Biochemist: How does a nanobody grip a surface that mixes small hydrophobic side chains with polar groups and exposed backbone? That is the problem posed by UPF0102 protein XPR_3720 from Xanthomonas arboricola pv. pruni.

The target sequence is: MPAARQQRGAAVEAAARALLEQAGLRLVVGNANYRGGELDLVMRDGQALVFVEVRYRRDNRFGGGAASVDARKRRKLVLAAQLFLAHHPALATLPCRFDVVEASGEPPVLNWIRDAFRADDC

The starting nanobody is: QVQLQESGGGLVQPGGSLRLSCAASGDFSRILLMGWYRQSPGKQRELVATILSSGIPLHVYSVKGRFTISRENAKNAWYLQMNSLKPEDTGVYYCHAKTRGLYNSWGQGTQVTVSS

Predicted complex (target, then binder):
Amino acid sequence: MPAARQQRGAAVEAAARALLEQAGLRLVVGNANYRGGELDLVMRDGQALVFVEVRYRRDNRFGGGAASVDARKRRKLVLAAQLFLAHHPALATLPCRFDVVEASGEPPVLNWIRDAFRADDC
Amino acid sequence: QVQLQESGGGLVQPGGSLRLSCAASGDFSRILLMGWYRQSPGKQRELVATILSSGIPLHVYSVKGRFTISRENAKNAWYLQMNSLKPEDTGVYYCHAKTRGLYNSWGQGTQVTVSS
Repeated sequence: MPAARQQRGAAVEAAARALLEQAGLRLVVGNANYRGGELDLVMRDGQALVFVEVRYRRDNRFGGGAASVDARKRRKLVLAAQLFLAHHPALATLPCRFDVVEASGEPPVLNWIRDAFRADDC
Repeated sequence: QVQLQESGGGLVQPGGSLRLSCAASGDFSRILLMGWYRQSPGKQRELVATILSSGIPLHVYSVKGRFTISRENAKNAWYLQMNSLKPEDTGVYYCHAKTRGLYNSWGQGTQVTVSS
């Protein structure tokens, strides 16, 4: 059943991307991998660069931003974002933020948390 | 916090040279990357050159071969050497730093004017 789990993760990410694109954001890159961290979606919201963490929650109520991503995960996301910017200097002057999309159920129900945490909150 | 101050701008004839300097104060170790941008009248601020913490430089096409970005870690500074200046290089030049907290710092700008 590994293929079914992988397909559910991909379906949740695709649904999150579709939600964000319908809201007017544009994809920069998906699944950017770095040692020590991965960025699920990197999006452009007008003049802002948005790093999006997509999470599946089985039995928790949707929480406020930082409560859904623990401090260790937040530090890994910040490191990955720093590495992304170092490799994409043309985007480096854009204001940056971190968003979280929480998903649950089948089909997934999505909760988009804008500006869920800041890089210096870690 | 990182605070930036430019110097070295001025009036120069076409074909001339200028060297811009950016001095950083505060915690220089928090700088992820640093660069130079310019804004011509009626245009948006555009990238000229950037240098990564690794020391790898990037110059945009329009200045490649004429401008060189460099840094001097001992002085918490970076530079833009501008050679073979053209009238289209006229504008306000800003130094920029991106911190590890993902915040931008900008200088106040220094005027470069290239005219006969």

Structural biologist: Every structure and binding change here is computed, with none measured. Numbering runs sequentially along each chain, without an antibody scheme. Each step alters the parent sequence, the best design so far.

Biochemist: The binder's Tyr103, in CDR3, hydrogen-bonds to and rests against target Asp120. Is isoleucine in its place harmful or helpful?

Structural biologist: Harmful, by prediction, and no reliable binding arrangement emerges. Isoleucine cannot supply that side-chain hydrogen bond, which may contribute.

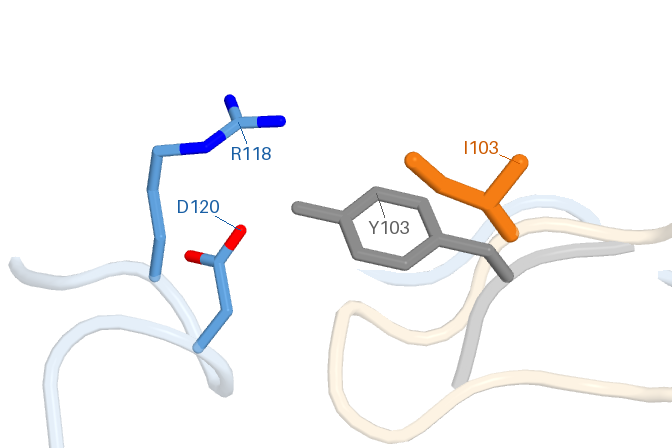
Isoleucine in place of Tyr103 near target Arg118 and Asp120, with the old side chain gray, the new one orange and target residues blue. Here and below, any dashes link polar atoms that lie close in one sampled model; some don't hold up in repeat predictions, and the text doesn't count them.

Biochemist: CDR3's Arg100 makes a backbone hydrogen bond to target Gln82. Which way would phenylalanine move binding?

Structural biologist: Downward in the model, again without a trustworthy pose. A backbone contact doesn't explain why.

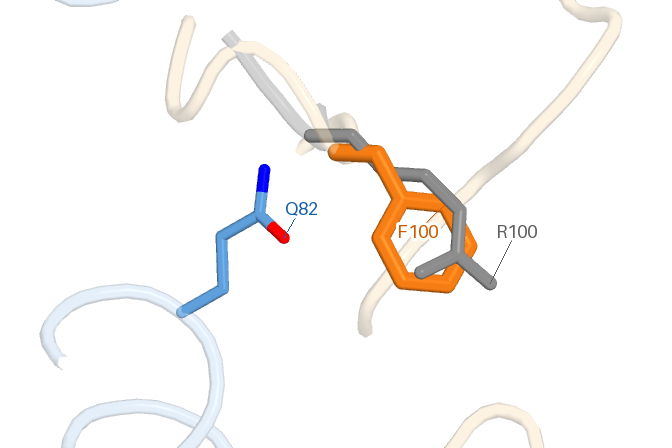
Phenylalanine in place of Arg100, overlaid on the earlier pose, with target Gln82.

Biochemist: CDR2's Leu58 lies against target Pro89. Does histidine there improve affinity?

Structural biologist: Yes, predicted affinity improves greatly, and this becomes the parent sequence. Histidine also meets Pro89; perhaps its flat ring fits the proline ring better.

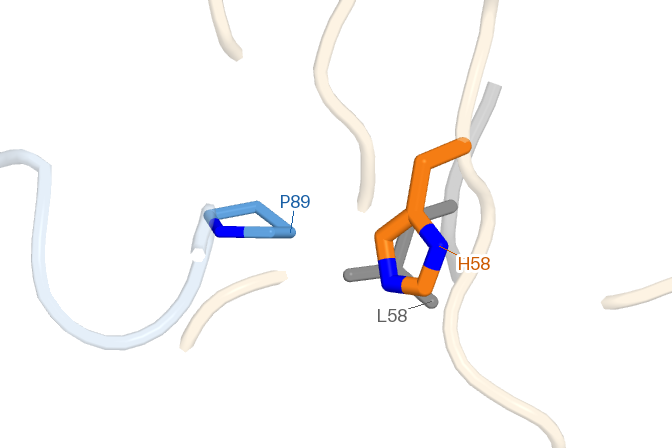
Histidine in place of Leu58, with target Pro89.

Biochemist: CDR2's Ile56 has no lasting target contact, and CDR3's Gly101 grazes target Ala119. Do lysine in place of Ile56 and serine in place of Gly101 help or harm?

Structural biologist: They are predicted to help, and both carry forward. Lysine finds no steady partner, while serine brushes target Ala119 and Asp120. These faint contacts neither explain the gain nor assign credit.

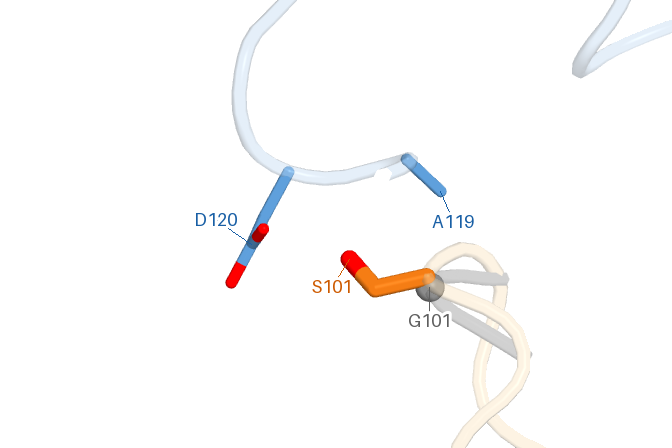
Serine in place of Gly101, with target Ala119 and Asp120.

Biochemist: Where does binding go with threonine in place of CDR2's Leu52, which sits against target Ala86?

Structural biologist: Predicted binding stays put, so the parent sequence stands. Threonine hardly reaches Ala86, suggesting that close packing there is dispensable.

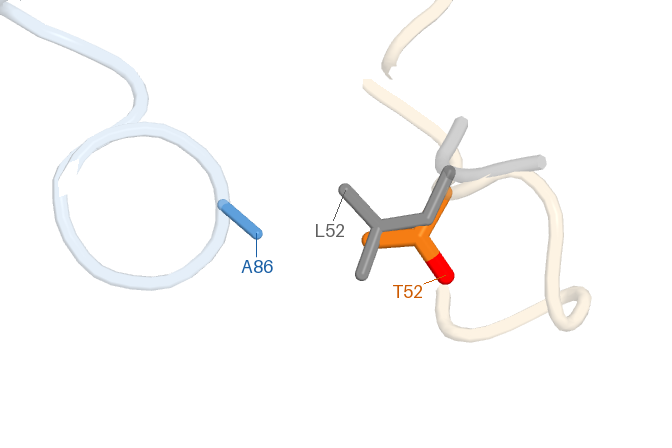
Threonine in place of Leu52, with target Ala86.

Biochemist: CDR3's Leu102 contacts target Gln82, Cys96 and Phe98. Does phenylalanine raise affinity?

Structural biologist: No, computed affinity is steady, and leucine stays. The ring additionally reaches target Val78, Ala81, Leu85 and Ala119. This mostly hydrophobic pocket seems to have room, but filling it brings no gain by itself.

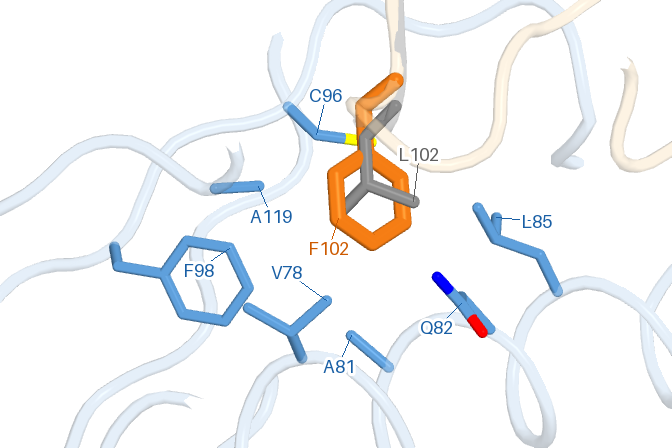
Phenylalanine in place of Leu102, with target Val78, Ala81, Gln82, Leu85, Cys96, Phe98 and Ala119.

Biochemist: CDR1's Leu32 leans on target Gln82, while CDR3's Asn104 touches target Thr93 and hydrogen-bonds to its backbone. What do methionine in place of Leu32 and aspartate in place of Asn104 do?

Structural biologist: They harm the modelled complex. Methionine keeps the Gln82 contact, but aspartate loses the hydrogen bond, possibly because it lacks asparagine's donor group. Either could be responsible.

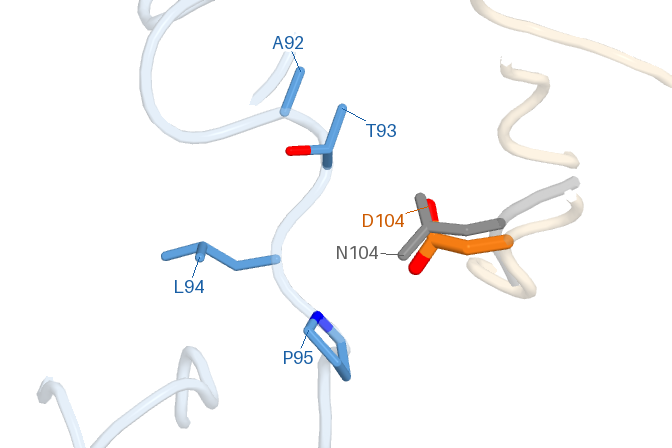
Aspartate in place of Asn104, with target Ala92, Thr93, Leu94 and Pro95.

Biochemist: CDR1's Leu33 contacts target Ala92, and the binder's Tyr103 now only skims target Arg118 and Asp120. Which way does binding move with arginine in place of Leu33 and tryptophan in place of Tyr103?

Structural biologist: Sharply downward, by prediction. Arginine meets target Pro89 and Ala92, tryptophan meets Arg118, and the binder's His58 loses Pro89. Arginine may crowd a nonpolar patch, though tryptophan could share the blame.

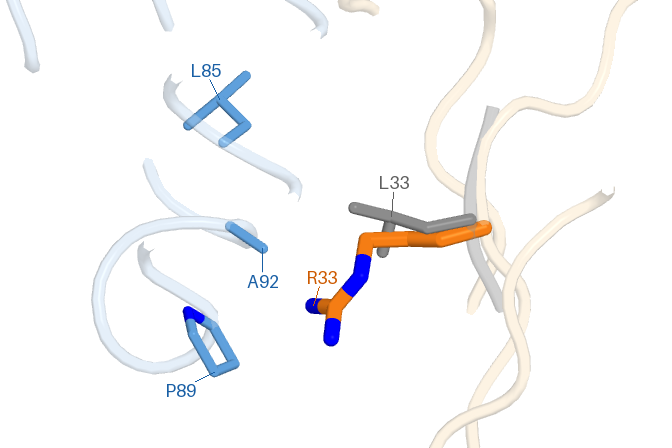
Arginine in place of Leu33, with target Leu85, Pro89 and Ala92.

Biochemist: Does tryptophan in place of Leu32, beside target Gln82, improve affinity?

Structural biologist: No, predicted affinity drops steeply. Tryptophan touches both Gln82 and target Leu85, but its bulk may fit poorly against this helix.

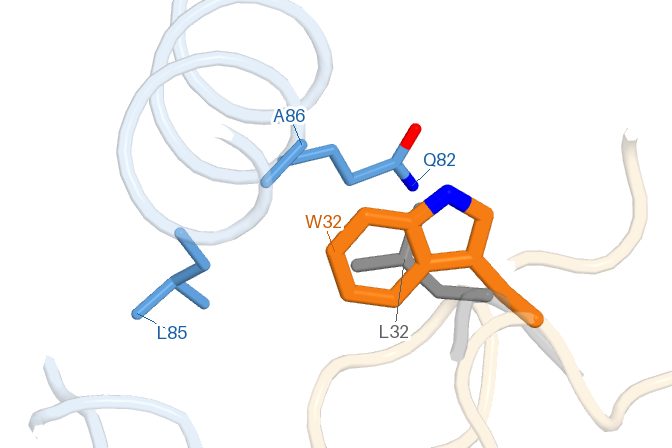
Tryptophan in place of Leu32, with target Gln82, Leu85 and Ala86.

Biochemist: Is glutamine in place of that same Leu32 harmful or helpful?

Structural biologist: Very harmful in the model, although it keeps touching target Gln82 and adds a hydrogen bond to its backbone. Together with tryptophan, this suggests that both leucine's size and its nonpolar character matter.

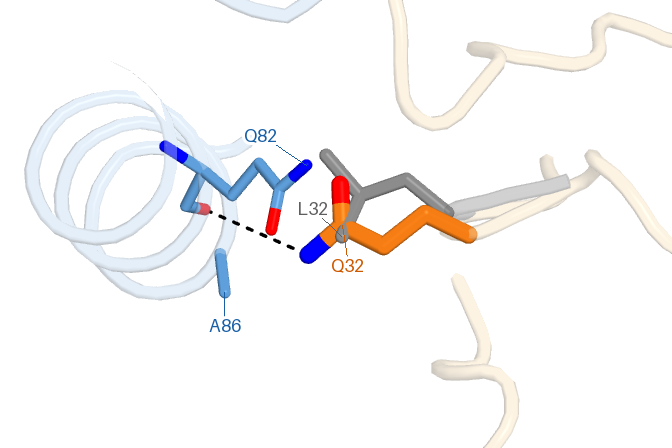
Glutamine in place of Leu32, with target Gln82 and Ala86.

Biochemist: Would valine in place of Leu52, against target Ala86, shift binding?

Structural biologist: Computed binding holds level, and leucine remains. Valine preserves the contact. As with threonine, a smaller side chain seems tolerated.

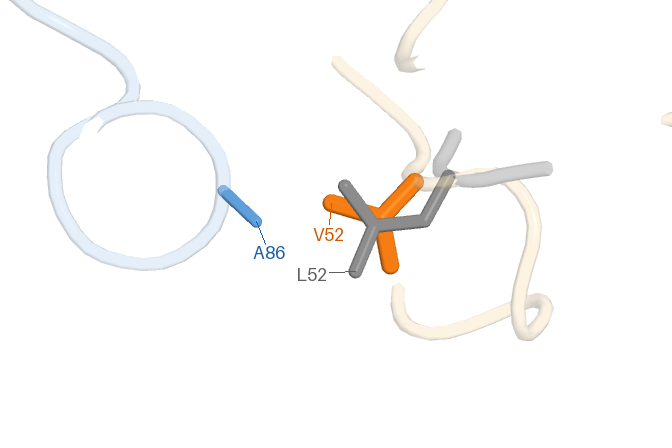
Valine in place of Leu52, with target Ala86.

Biochemist: CDR3's His96 rests on target Thr93, and its Tyr103 grazes target Arg118 and Asp120. Do tyrosine in place of His96 and asparagine in place of Tyr103 improve affinity?

Structural biologist: No, expected affinity falls a long way. The new tyrosine keeps Thr93 and hydrogen-bonds to target Ala92's backbone, while asparagine scarcely touches Asp120. The contacts don't account for the loss.

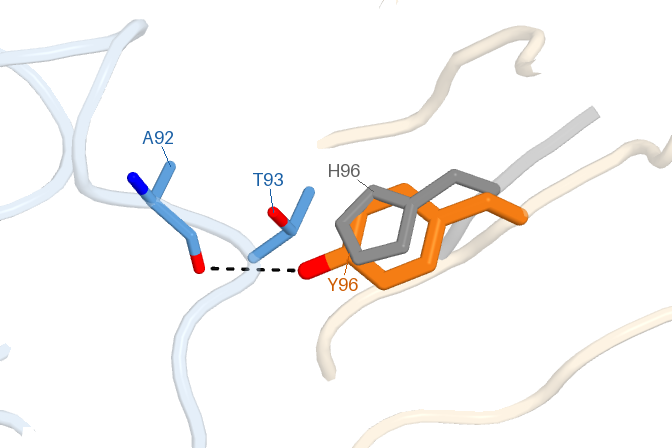
Tyrosine in place of His96, with target Ala92 and Thr93.

Biochemist: CDR2's Thr50 brushes target Pro89. Does valine in its place help or harm, alongside lysine in place of the lightly engaged Tyr103?

Structural biologist: The pair is predicted to harm, even though valine settles against Pro89 and lysine forms a salt bridge with target Asp120. An exposed ion pair may barely repay the water it displaces, but the two effects can't be separated.

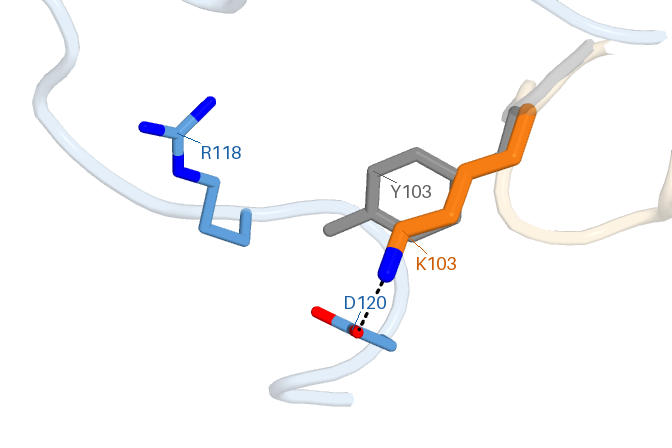
Lysine in place of Tyr103, with target Arg118 and Asp120.

Biochemist: Where does binding go with valine in place of Leu33, beside target Ala92, and methionine in place of Leu102, in the pocket by target Phe98?

Structural biologist: Far downward in the prediction. Valine keeps Ala92; methionine adds target Ala81 and Leu85 but loses Phe98. That loss or valine's shorter reach could be the cause.

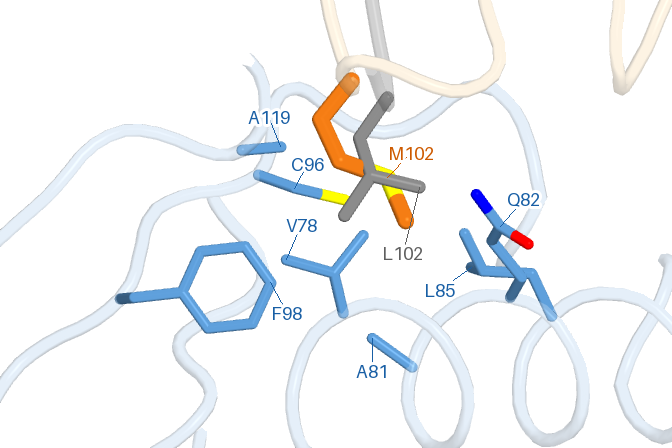
Methionine in place of Leu102, with target Val78, Ala81, Gln82, Leu85, Cys96, Phe98 and Ala119.

Biochemist: The binder's Leu32 contacts target Gln82, and its Ser101 skims target Ala119 and Asp120. Does threonine in place of each improve affinity?

Structural biologist: No, modelled affinity drops greatly. Thr101 presses against Asp120, while Thr32 hardly reaches Gln82. Losing leucine is a plausible cause, given the single substitutions there, but isn't isolated.

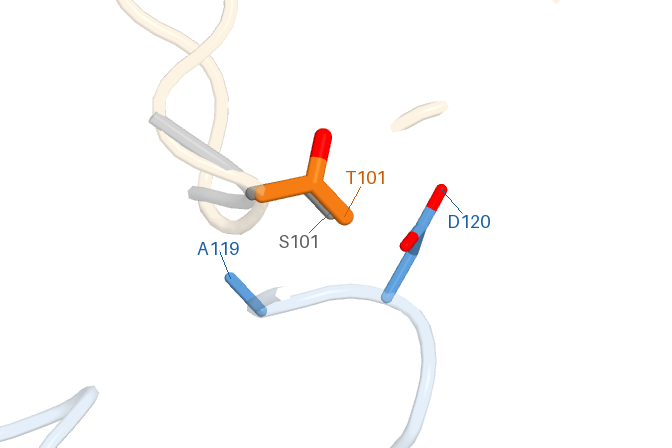
Threonine in place of Ser101, with target Ala119 and Asp120.

Biochemist: The binder's Thr50 grazes target Pro89, and its Arg100 has that backbone bond to target Gln82. Are proline in place of Thr50 and isoleucine in place of Arg100 harmful or helpful?

Structural biologist: Neither; the prediction is roughly neutral, and the parent sequence stands. Proline makes no steady contact, and the CDR2 contacts rearrange. Isoleucine retains the backbone bond, so arginine's charge appears unnecessary.

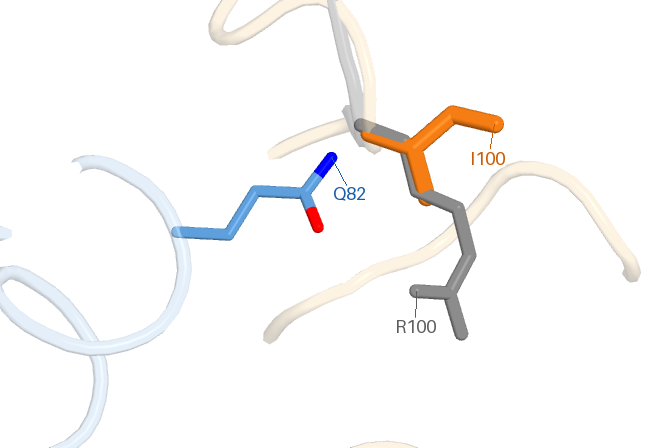
Isoleucine in place of Arg100, with target Gln82.

Biochemist: How does binding move with isoleucine in place of Leu33, against target Ala92, plus phenylalanine in place of Leu102, against target Gln82, Cys96 and Phe98?

Structural biologist: Upward, by prediction, giving a new parent sequence. Isoleucine adds target Leu85, which phenylalanine also touches as it fills the pocket. Since phenylalanine alone is neutral, isoleucine probably makes the difference, by itself or in partnership.

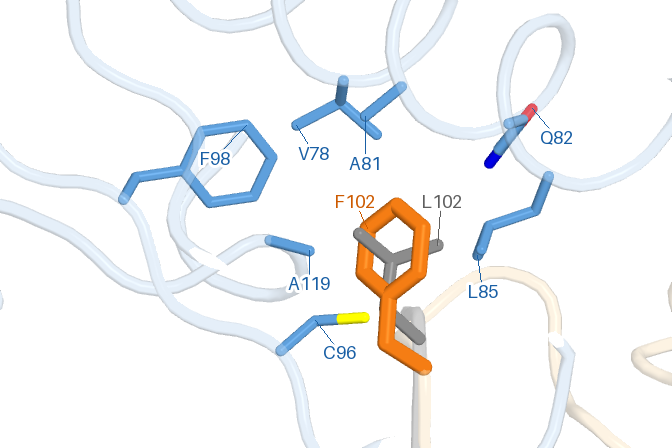
Phenylalanine in place of Leu102, with target Val78, Ala81, Gln82, Leu85, Cys96, Phe98 and Ala119.

Biochemist: The binder's Leu52 meets target Ala86, and its His96 meets target Thr93. Do phenylalanine in place of Leu52 and leucine in place of His96 improve affinity?

Structural biologist: No, predicted affinity drops. Phenylalanine spreads onto target Leu85 and Ala92, and leucine keeps Thr93, but the binder's Lys98 loses its hydrogen bond and packing with Ala92. Either substitution might displace it.

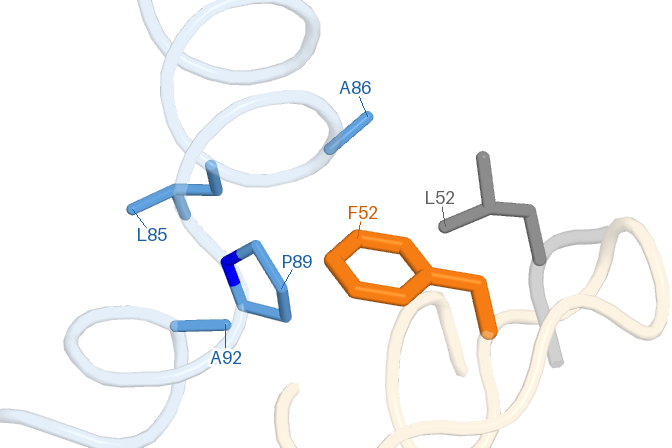
Phenylalanine in place of Leu52, with target Leu85, Ala86, Pro89 and Ala92.

Biochemist: Which design comes out best?

Structural biologist: The one carrying Ile33, Lys56, His58, Ser101 and Phe102. It is predicted to bind far better than the start, with a confidently modelled interface.

Its sequence is: QVQLQESGGGLVQPGGSLRLSCAASGDFSRILIMGWYRQSPGKQRELVATILSSGKPHHVYSVKGRFTISRENAKNAWYLQMNSLKPEDTGVYYCHAKTRSFYNSWGQGTQVTVSS

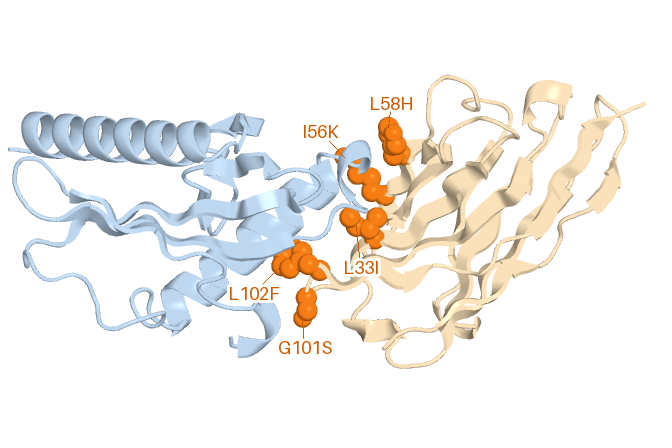
The final complex, with the target pale blue, the binder pale orange and side chains that differ from the start as orange spheres.

Biochemist: What does this target want from a binder?

Structural biologist: The predictions favor histidine at binder position 58 against target Pro89, leucine at 32 against target Gln82, and isoleucine at 33 over target Leu85 and Ala92, paired with phenylalanine at 102 in the pocket by target Phe98. Position 52 tolerates smaller side chains.

The best model also keeps hydrogen bonds from binder Lys98 and Asn104 to the backbone of the target's Ala92–Leu94 stretch, from binder Arg100's backbone to target Gln82, and from binder Tyr103 to target Asp120. Binder Tyr37, His96 and Trp106 surround target Thr93.

The predictions argue against bulky or polar residues at binder position 32 and phenylalanine at 100. They also discourage replacing binder Tyr103 or His96, though that evidence comes mostly from paired substitutions. An extra hydrogen bond, salt bridge or broader contact is not enough by itself to raise predicted affinity.